# A minibinder for a bacteriocin immunity protein

The surface this binder covers on the bacteriocin immunity protein of Ligilactobacillus equi is mostly helical. It combines tyrosine rings and an exposed glycine with several charged side chains, and ends in a short loop.

Target sequence: MKHEERLAELNNKLGAFYEALDNETAQALVREAYYQINQGSPQANYHAIPQAMQELKRGLGTLSMRRANYLTGQSALLWRELEPYTRQSFLQNIGLARGYFG

Starting binder, 90 residues: MSEAVKAAEALAKLVAKRPEESQKKIIKKLMKAKDLPPDEAIKVLREAAEEEGLSLEGVKKIEKLIKKGKNSFFKIIMLFLYFLEKFKKQ

Co-folded model of the target and the binder:
Amino acid sequence: MKHEERLAELNNKLGAFYEALDNETAQALVREAYYQINQGSPQANYHAIPQAMQELKRGLGTLSMRRANYLTGQSALLWRELEPYTRQSFLQNIGLARGYFG
Amino acid sequence: MSEAVKAAEALAKLVAKRPEESQKKIIKKLMKAKDLPPDEAIKVLREAAEEEGLSLEGVKKIEKLIKKGKNSFFKIIMLFLYFLEKFKKQ
């Protein structure tokens, strides 16, 4: 699978997640992650994914500690689709990060 | 900076100067058009710019990027929203 196709899939999921959220702080976190993985060259964008997704997860976790129920219905389903992108092993398996065997 | 980032930033600068009501209308129209084919997305962008009194120069940059097929309209919208929020806080 080409990096461009995998990045497009991630971008689509982030966009859908953004749209399903009705919490402004969570939406701002998604905008930041989206910018980080789309601001530069294709190679720079590719390399930004692990940190951008980890920062998104951390920010959402902090929000969850202060406010219940920001992930409901569709947004909760979409976060389940996005959460694997915060894990190095998943990114390696789909070609968006270097593997130990690579 | 990528060309998509530069174009989205330019559009956000134009929109940030508009009244908040106008900004909300532009955002709503763009989001409704997020998954449209390129030619239809461009028509929505032009309509929004004309209705809300925006210069068409920034819009032309986005039109060219969408026609090239390397940047989806939704990607440009997401980048635009990022910059619009940054400029509104100034």

Nothing here rests on measurement: every structure and every effect on binding is a prediction.

The binder's fifth helix supplies most of the interface, laying F74, K75, M78, L79, L81, Y82 and F83 across the target's G15, Y18, R31, E32, Y34, Y35 and N38. From the second helix, M31 and K34 meet target E19, the lysine through a salt bridge, while V5 of the first helix touches target Q39. Each mutant is compared with the template, the leading design at that point, and all changes are in the binder.

## K75N

For binding to the target, K75N is predicted to be harmful. In the fifth helix, the long lysine side chain lies against target Y34 and N38. Asparagine hydrogen-bonds to both instead, and binder M1 comes to touch N38. The new bonds may not repay the loss of lysine's aliphatic surface, and K75 stays.

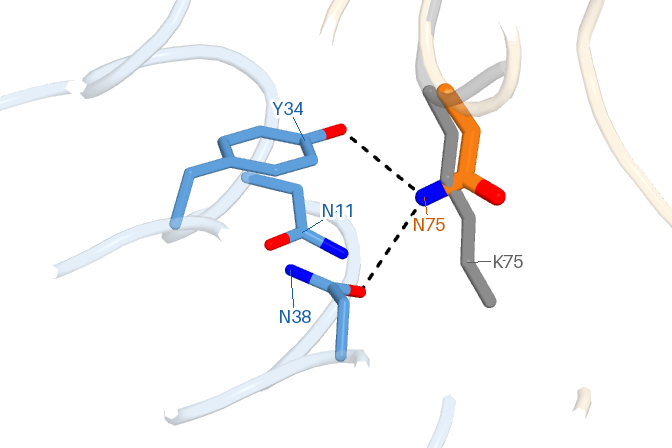
K75N beside target N11, Y34 and N38, with the old side chain gray, the new one orange and target residues blue. In every panel, a dashed line is a polar contact in that particular model; the text counts only contacts that most of the models share.

## S2N/K70G

When S2N/K70G is modeled, the complex is stabilized. Near the binder's N-terminus, serine only grazes target N38, Q39 and G40, whereas asparagine hydrogen-bonds to the backbone of N38 and G40 and rests against Q39. Loop position 70 makes no lasting target contact with either residue. The amide is the likelier cause, though the changes are not separated. Both enter the template.

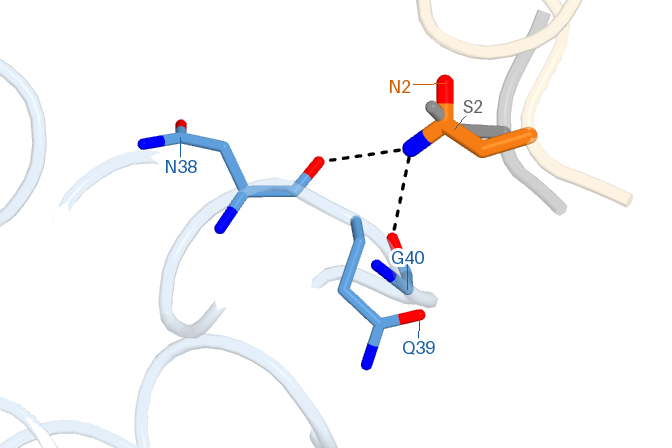
S2N with target N38, Q39 and G40.

## E57D/M78F

The model suggests that E57D/M78F leaves affinity far lower than before. Position 57, in the fourth helix, stays clear of the target. In the fifth helix, M78 lies against target Y18 and Y34, and phenylalanine keeps these partners while adding G15. Suspicion falls on the interface change, but this pair cannot settle the matter. Neither is kept.

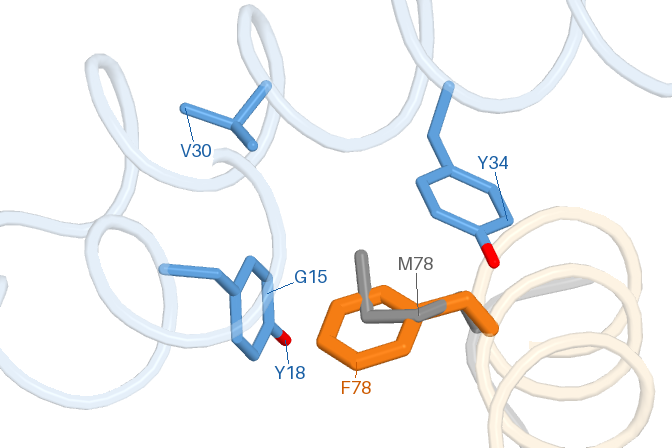
M78F with target G15, Y18, V30 and Y34.

## M78F

Against the target, M78F alone makes for a much worse predicted binder, so E57D is not needed for the loss. The ring again meets target G15, Y18 and Y34, and binder F74 gains contact with Y34. Flexible methionine can probably adapt to the space between the tyrosines in a way that a broad, rigid ring cannot.

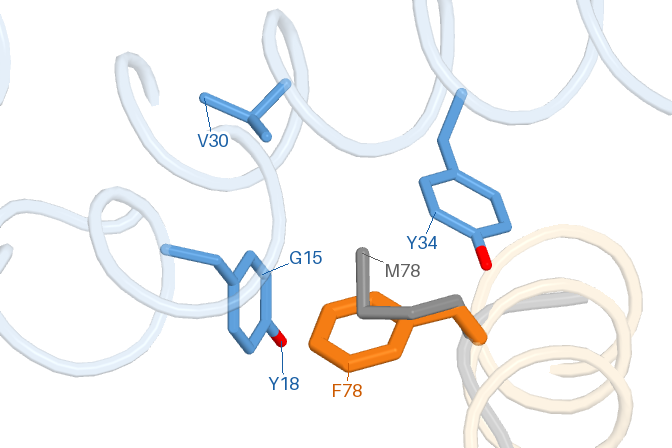
M78F among target G15, Y18, V30 and Y34.

## Y82P

Y82P is expected to impair binding severely. The fifth-helix tyrosine spans target R31, E32 and Y35; with proline, the binder cannot be placed reliably. Proline removes the ring and lacks the backbone NH that a helix needs, so both contact and helix geometry probably suffer.

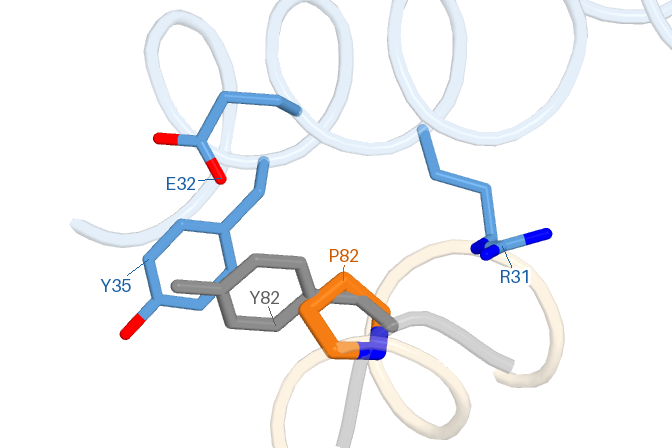
Y82P with target R31, E32 and Y35.

## E85K

For binding to the target, E85K is computed to be beneficial. Late in the fifth helix, glutamate forms a salt bridge with target R31, whereas lysine simply lies against it. Exposed salt bridges often contribute little because water competes for both charges, but the contacts do not explain why reversing the charge helps. K85 joins the template.

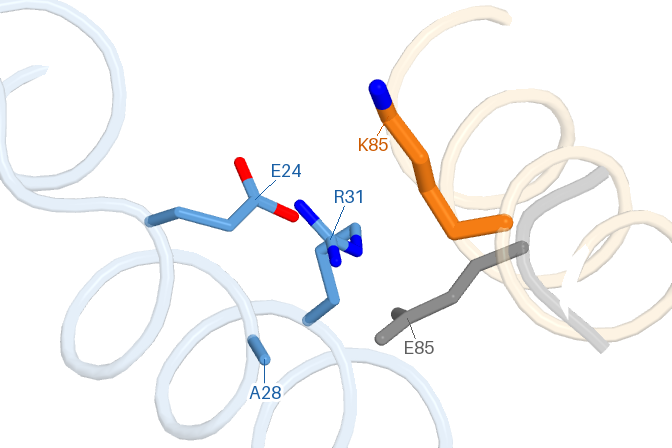
E85K near target E24, A28 and R31.

## Y82F

When Y82F is modeled, the complex is destabilized. Phenylalanine retains the contacts with target R31, E32 and Y35, and binder N2 gains a hydrogen bond to the Q39 backbone. The missing hydroxyl may suit these polar surroundings, although no specific lost bond accounts for the result. Tyrosine stays.

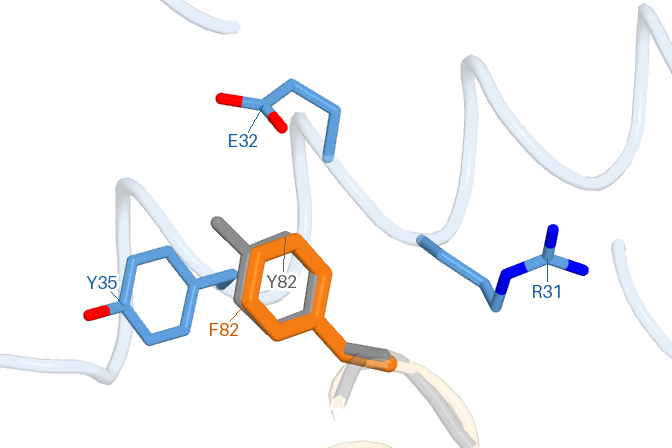
Y82F with target R31, E32 and Y35.

## N2H

The model suggests that N2H leaves affinity lower than before. Histidine gives up the hydrogen bonds to the backbone of target N38 and G40 and only brushes Q39. Like the original serine, it fails to engage this loop, which suggests that the reach and geometry of the amide matter more than polarity alone.

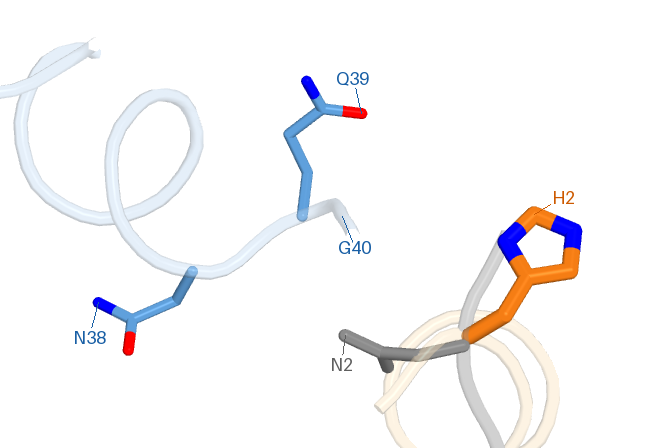
N2H beside target N38, Q39 and G40.

## V5Y/L79T

Against the target, V5Y/L79T makes for a far worse predicted binder, with no dependable docking. In the template, V5 touches target Q39 and L79 touches Y35. Tyrosine could crowd the first contact, while the shorter, more polar threonine could weaken the second and is less suited to a helix. Their effects cannot be separated.

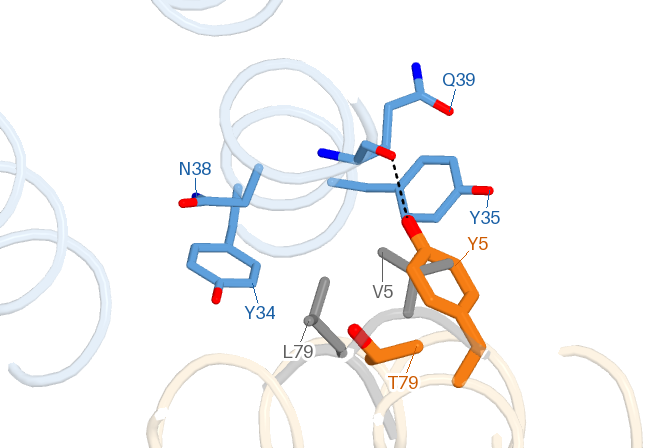
V5Y/L79T with target Y34, Y35, N38 and Q39.

## F74I/Y82F

F74I/Y82F probably impairs binding greatly, and the modeled arrangement becomes uncertain. In the template, F74 covers target G15, where the absence of a side chain lets a flat ring approach the helix closely. Branched isoleucine may fit less well. Y82F alone is predicted to cost less, implicating F74I, at least in this combination.

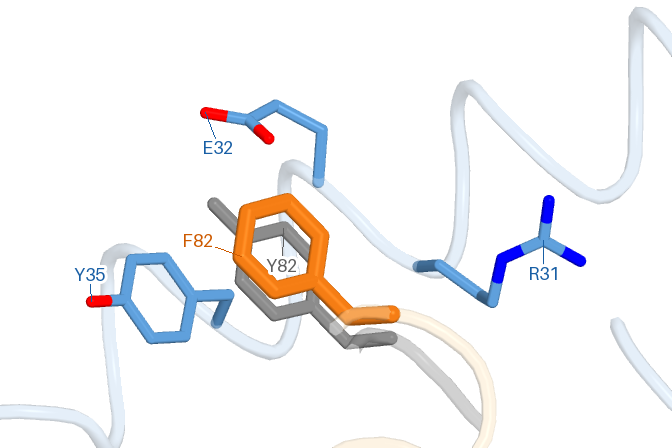
Y82F, one change of the pair, with target R31, E32 and Y35.

## K86R

For binding to the target, K86R is predicted to be essentially inconsequential. Neither side chain makes a persistent target contact from this late position in the fifth helix, and the positive charge is conserved. The template keeps lysine.

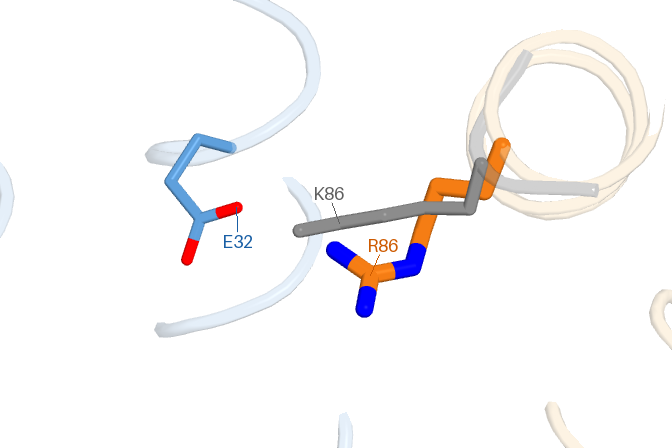
K86R near target E32.

## M78F

When M78F is modeled in the template that now carries K85, the complex is strongly destabilized. Phenylalanine meets target G15, Y18 and Y34, and binder F74 gains Y34, but K75 loses both Y34 and N38. The ring seems to be accommodated at a neighbor's expense.

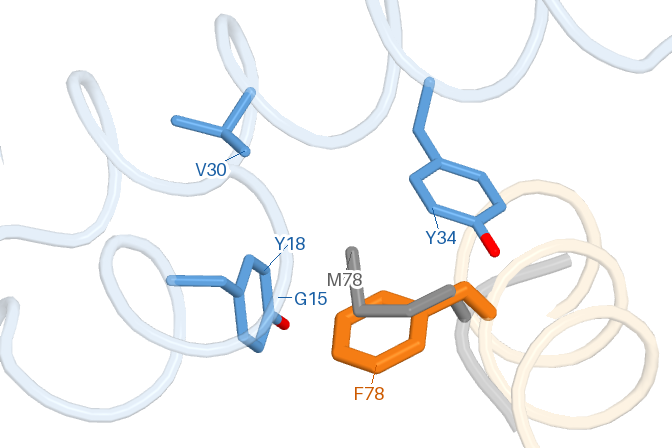
M78F with target G15, Y18, V30 and Y34.

## L79A

The model suggests that L79A leaves affinity far lower than before, and it finds no convincing placement for the binder. Alanine favors helices, so the likely problem is the loss of leucine's hydrophobic bulk against target Y35. The earlier threonine substitution could suffer from the same shortfall.

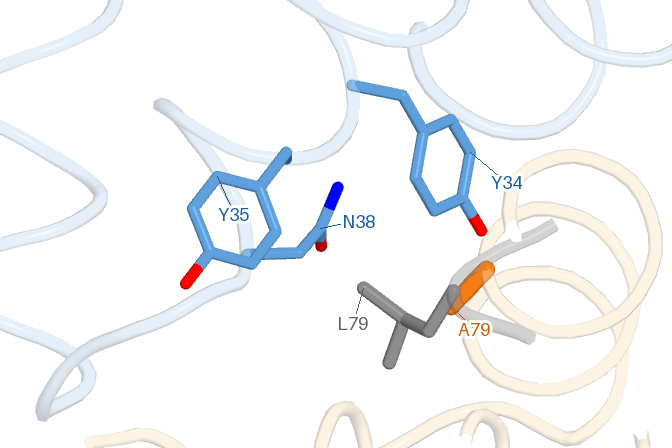
L79A with target Y34, Y35 and N38.

## I42L

Against the target, I42L makes for a better predicted binder. Position 42, in the third helix, has no sustained target contact before or after. Elsewhere, binder N2 gains a hydrogen bond to the backbone of target Q39, and M78 reaches G15. Leucine may adjust how the binder's helices sit together, an indirect effect that the contacts cannot confirm. L42 is carried forward.

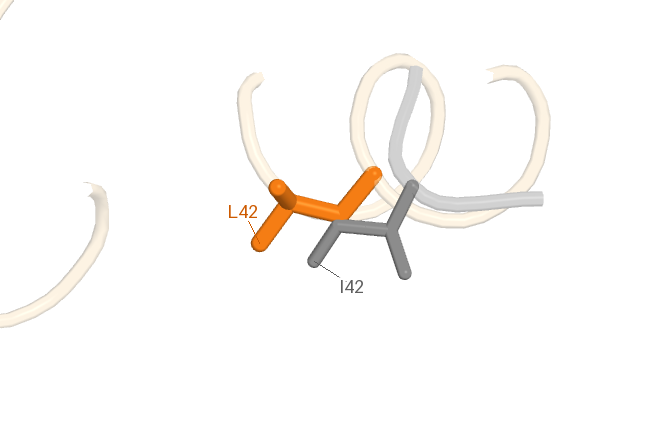
I42L, with no target residue close enough to be drawn.

## K75N

In the template carrying L42, K75N probably impairs binding. Asparagine again replaces lysine's close packing against target Y34 and N38 with hydrogen bonds, and binder M78 loses G15. Such bonds must displace bonds to water, so their net value may be small.

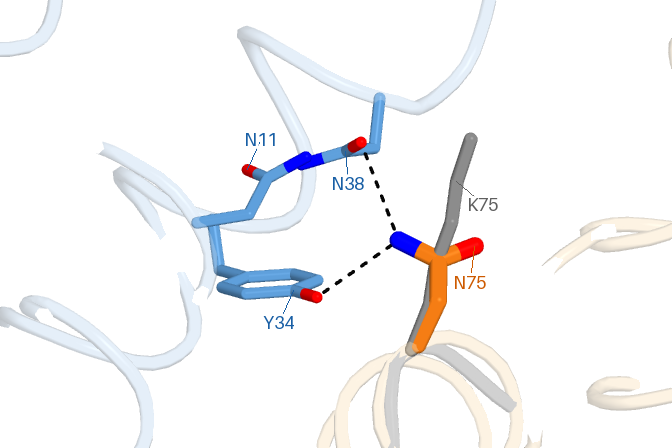
K75N with target N11, Y34 and N38.

## F83E

For binding to the target, F83E is predicted to be very harmful. The fifth-helix phenylalanine rests against target Y35, which glutamate scarcely reaches. Binder Y82 gains a hydrogen bond to target E32, but this apparently cannot make up for replacing an aromatic contact with a charge that prefers water.

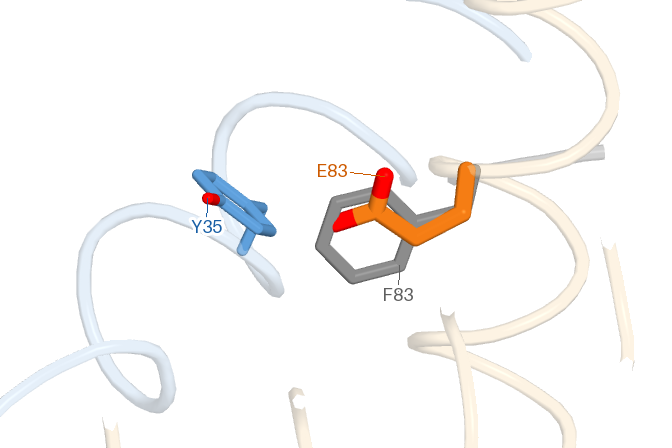
F83E beside target Y35.

## V5A

When V5A is modeled, the stability of the complex is about the same. Alanine still touches target Q39. Binder N2 draws against Q39 and G40, adding a backbone-to-backbone hydrogen bond with Q39, while K75 loses N38 and M78 loses G15. These shifts may cancel, and valine stays.

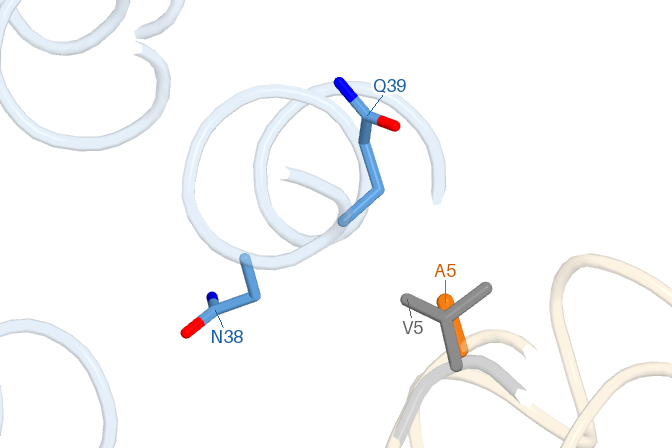
V5A with target N38 and Q39.

## M78F

The model suggests that M78F, made alongside L42, leaves affinity far lower than before. Methionine already touches target G15, Y18 and Y34 here, so the ring adds no partner, and binder K75 again loses Y34 and N38. Shape appears to matter more than hydrophobic bulk.

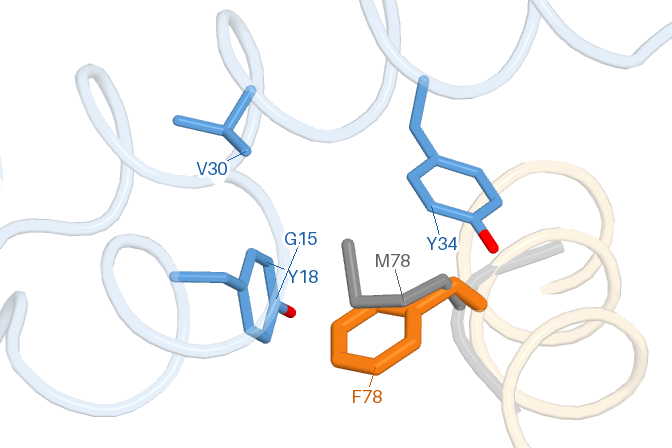
M78F among target G15, Y18, V30 and Y34.

## The resulting design

The best design carries S2N/I42L/K70G/E85K. It is predicted to bind far better than the starting sequence, and its interface is modeled with confidence.

Final binder: MNEAVKAAEALAKLVAKRPEESQKKIIKKLMKAKDLPPDEALKVLREAAEEEGLSLEGVKKIEKLIKKGGNSFFKIIMLFLYFLKKFKKQ

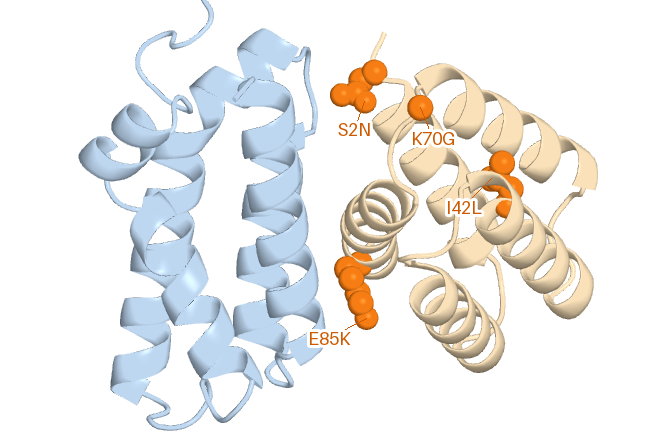
The whole final complex, with the target pale blue, the binder pale orange and the side chains that differ from the start as orange spheres.

## What the target wants

The predictions favor a helix that fits closely against the target's tyrosines. Binder position 78 needs flexible methionine rather than phenylalanine beside target G15, Y18 and Y34. Target Y35 calls for substantial hydrophobic partners, with leucine at 79 and phenylalanine at 83. Tyrosine is preferred at 82, where the ring also meets target R31 and E32, and the long lysine at 75 outperforms a short amide. Phenylalanine at 74, over target G15, is worth keeping on less direct evidence. Binder L81 against Y18, and M31 and K34 against E19, persist but are untested.

At the edges, the models favor asparagine at 2 for bonding to the backbone of target N38 to G40, and lysine over glutamate at 85. Valine or alanine serves at 5, and lysine or arginine at 86. Away from the interface, leucine is preferred at 42.

The changes to avoid, on these predictions, are a rigid ring at 78, a short side chain at 79, proline or loss of the hydroxyl at 82, an acidic residue at 83 and histidine at 2. A new hydrogen bond is not reason enough to give up close packing on this surface.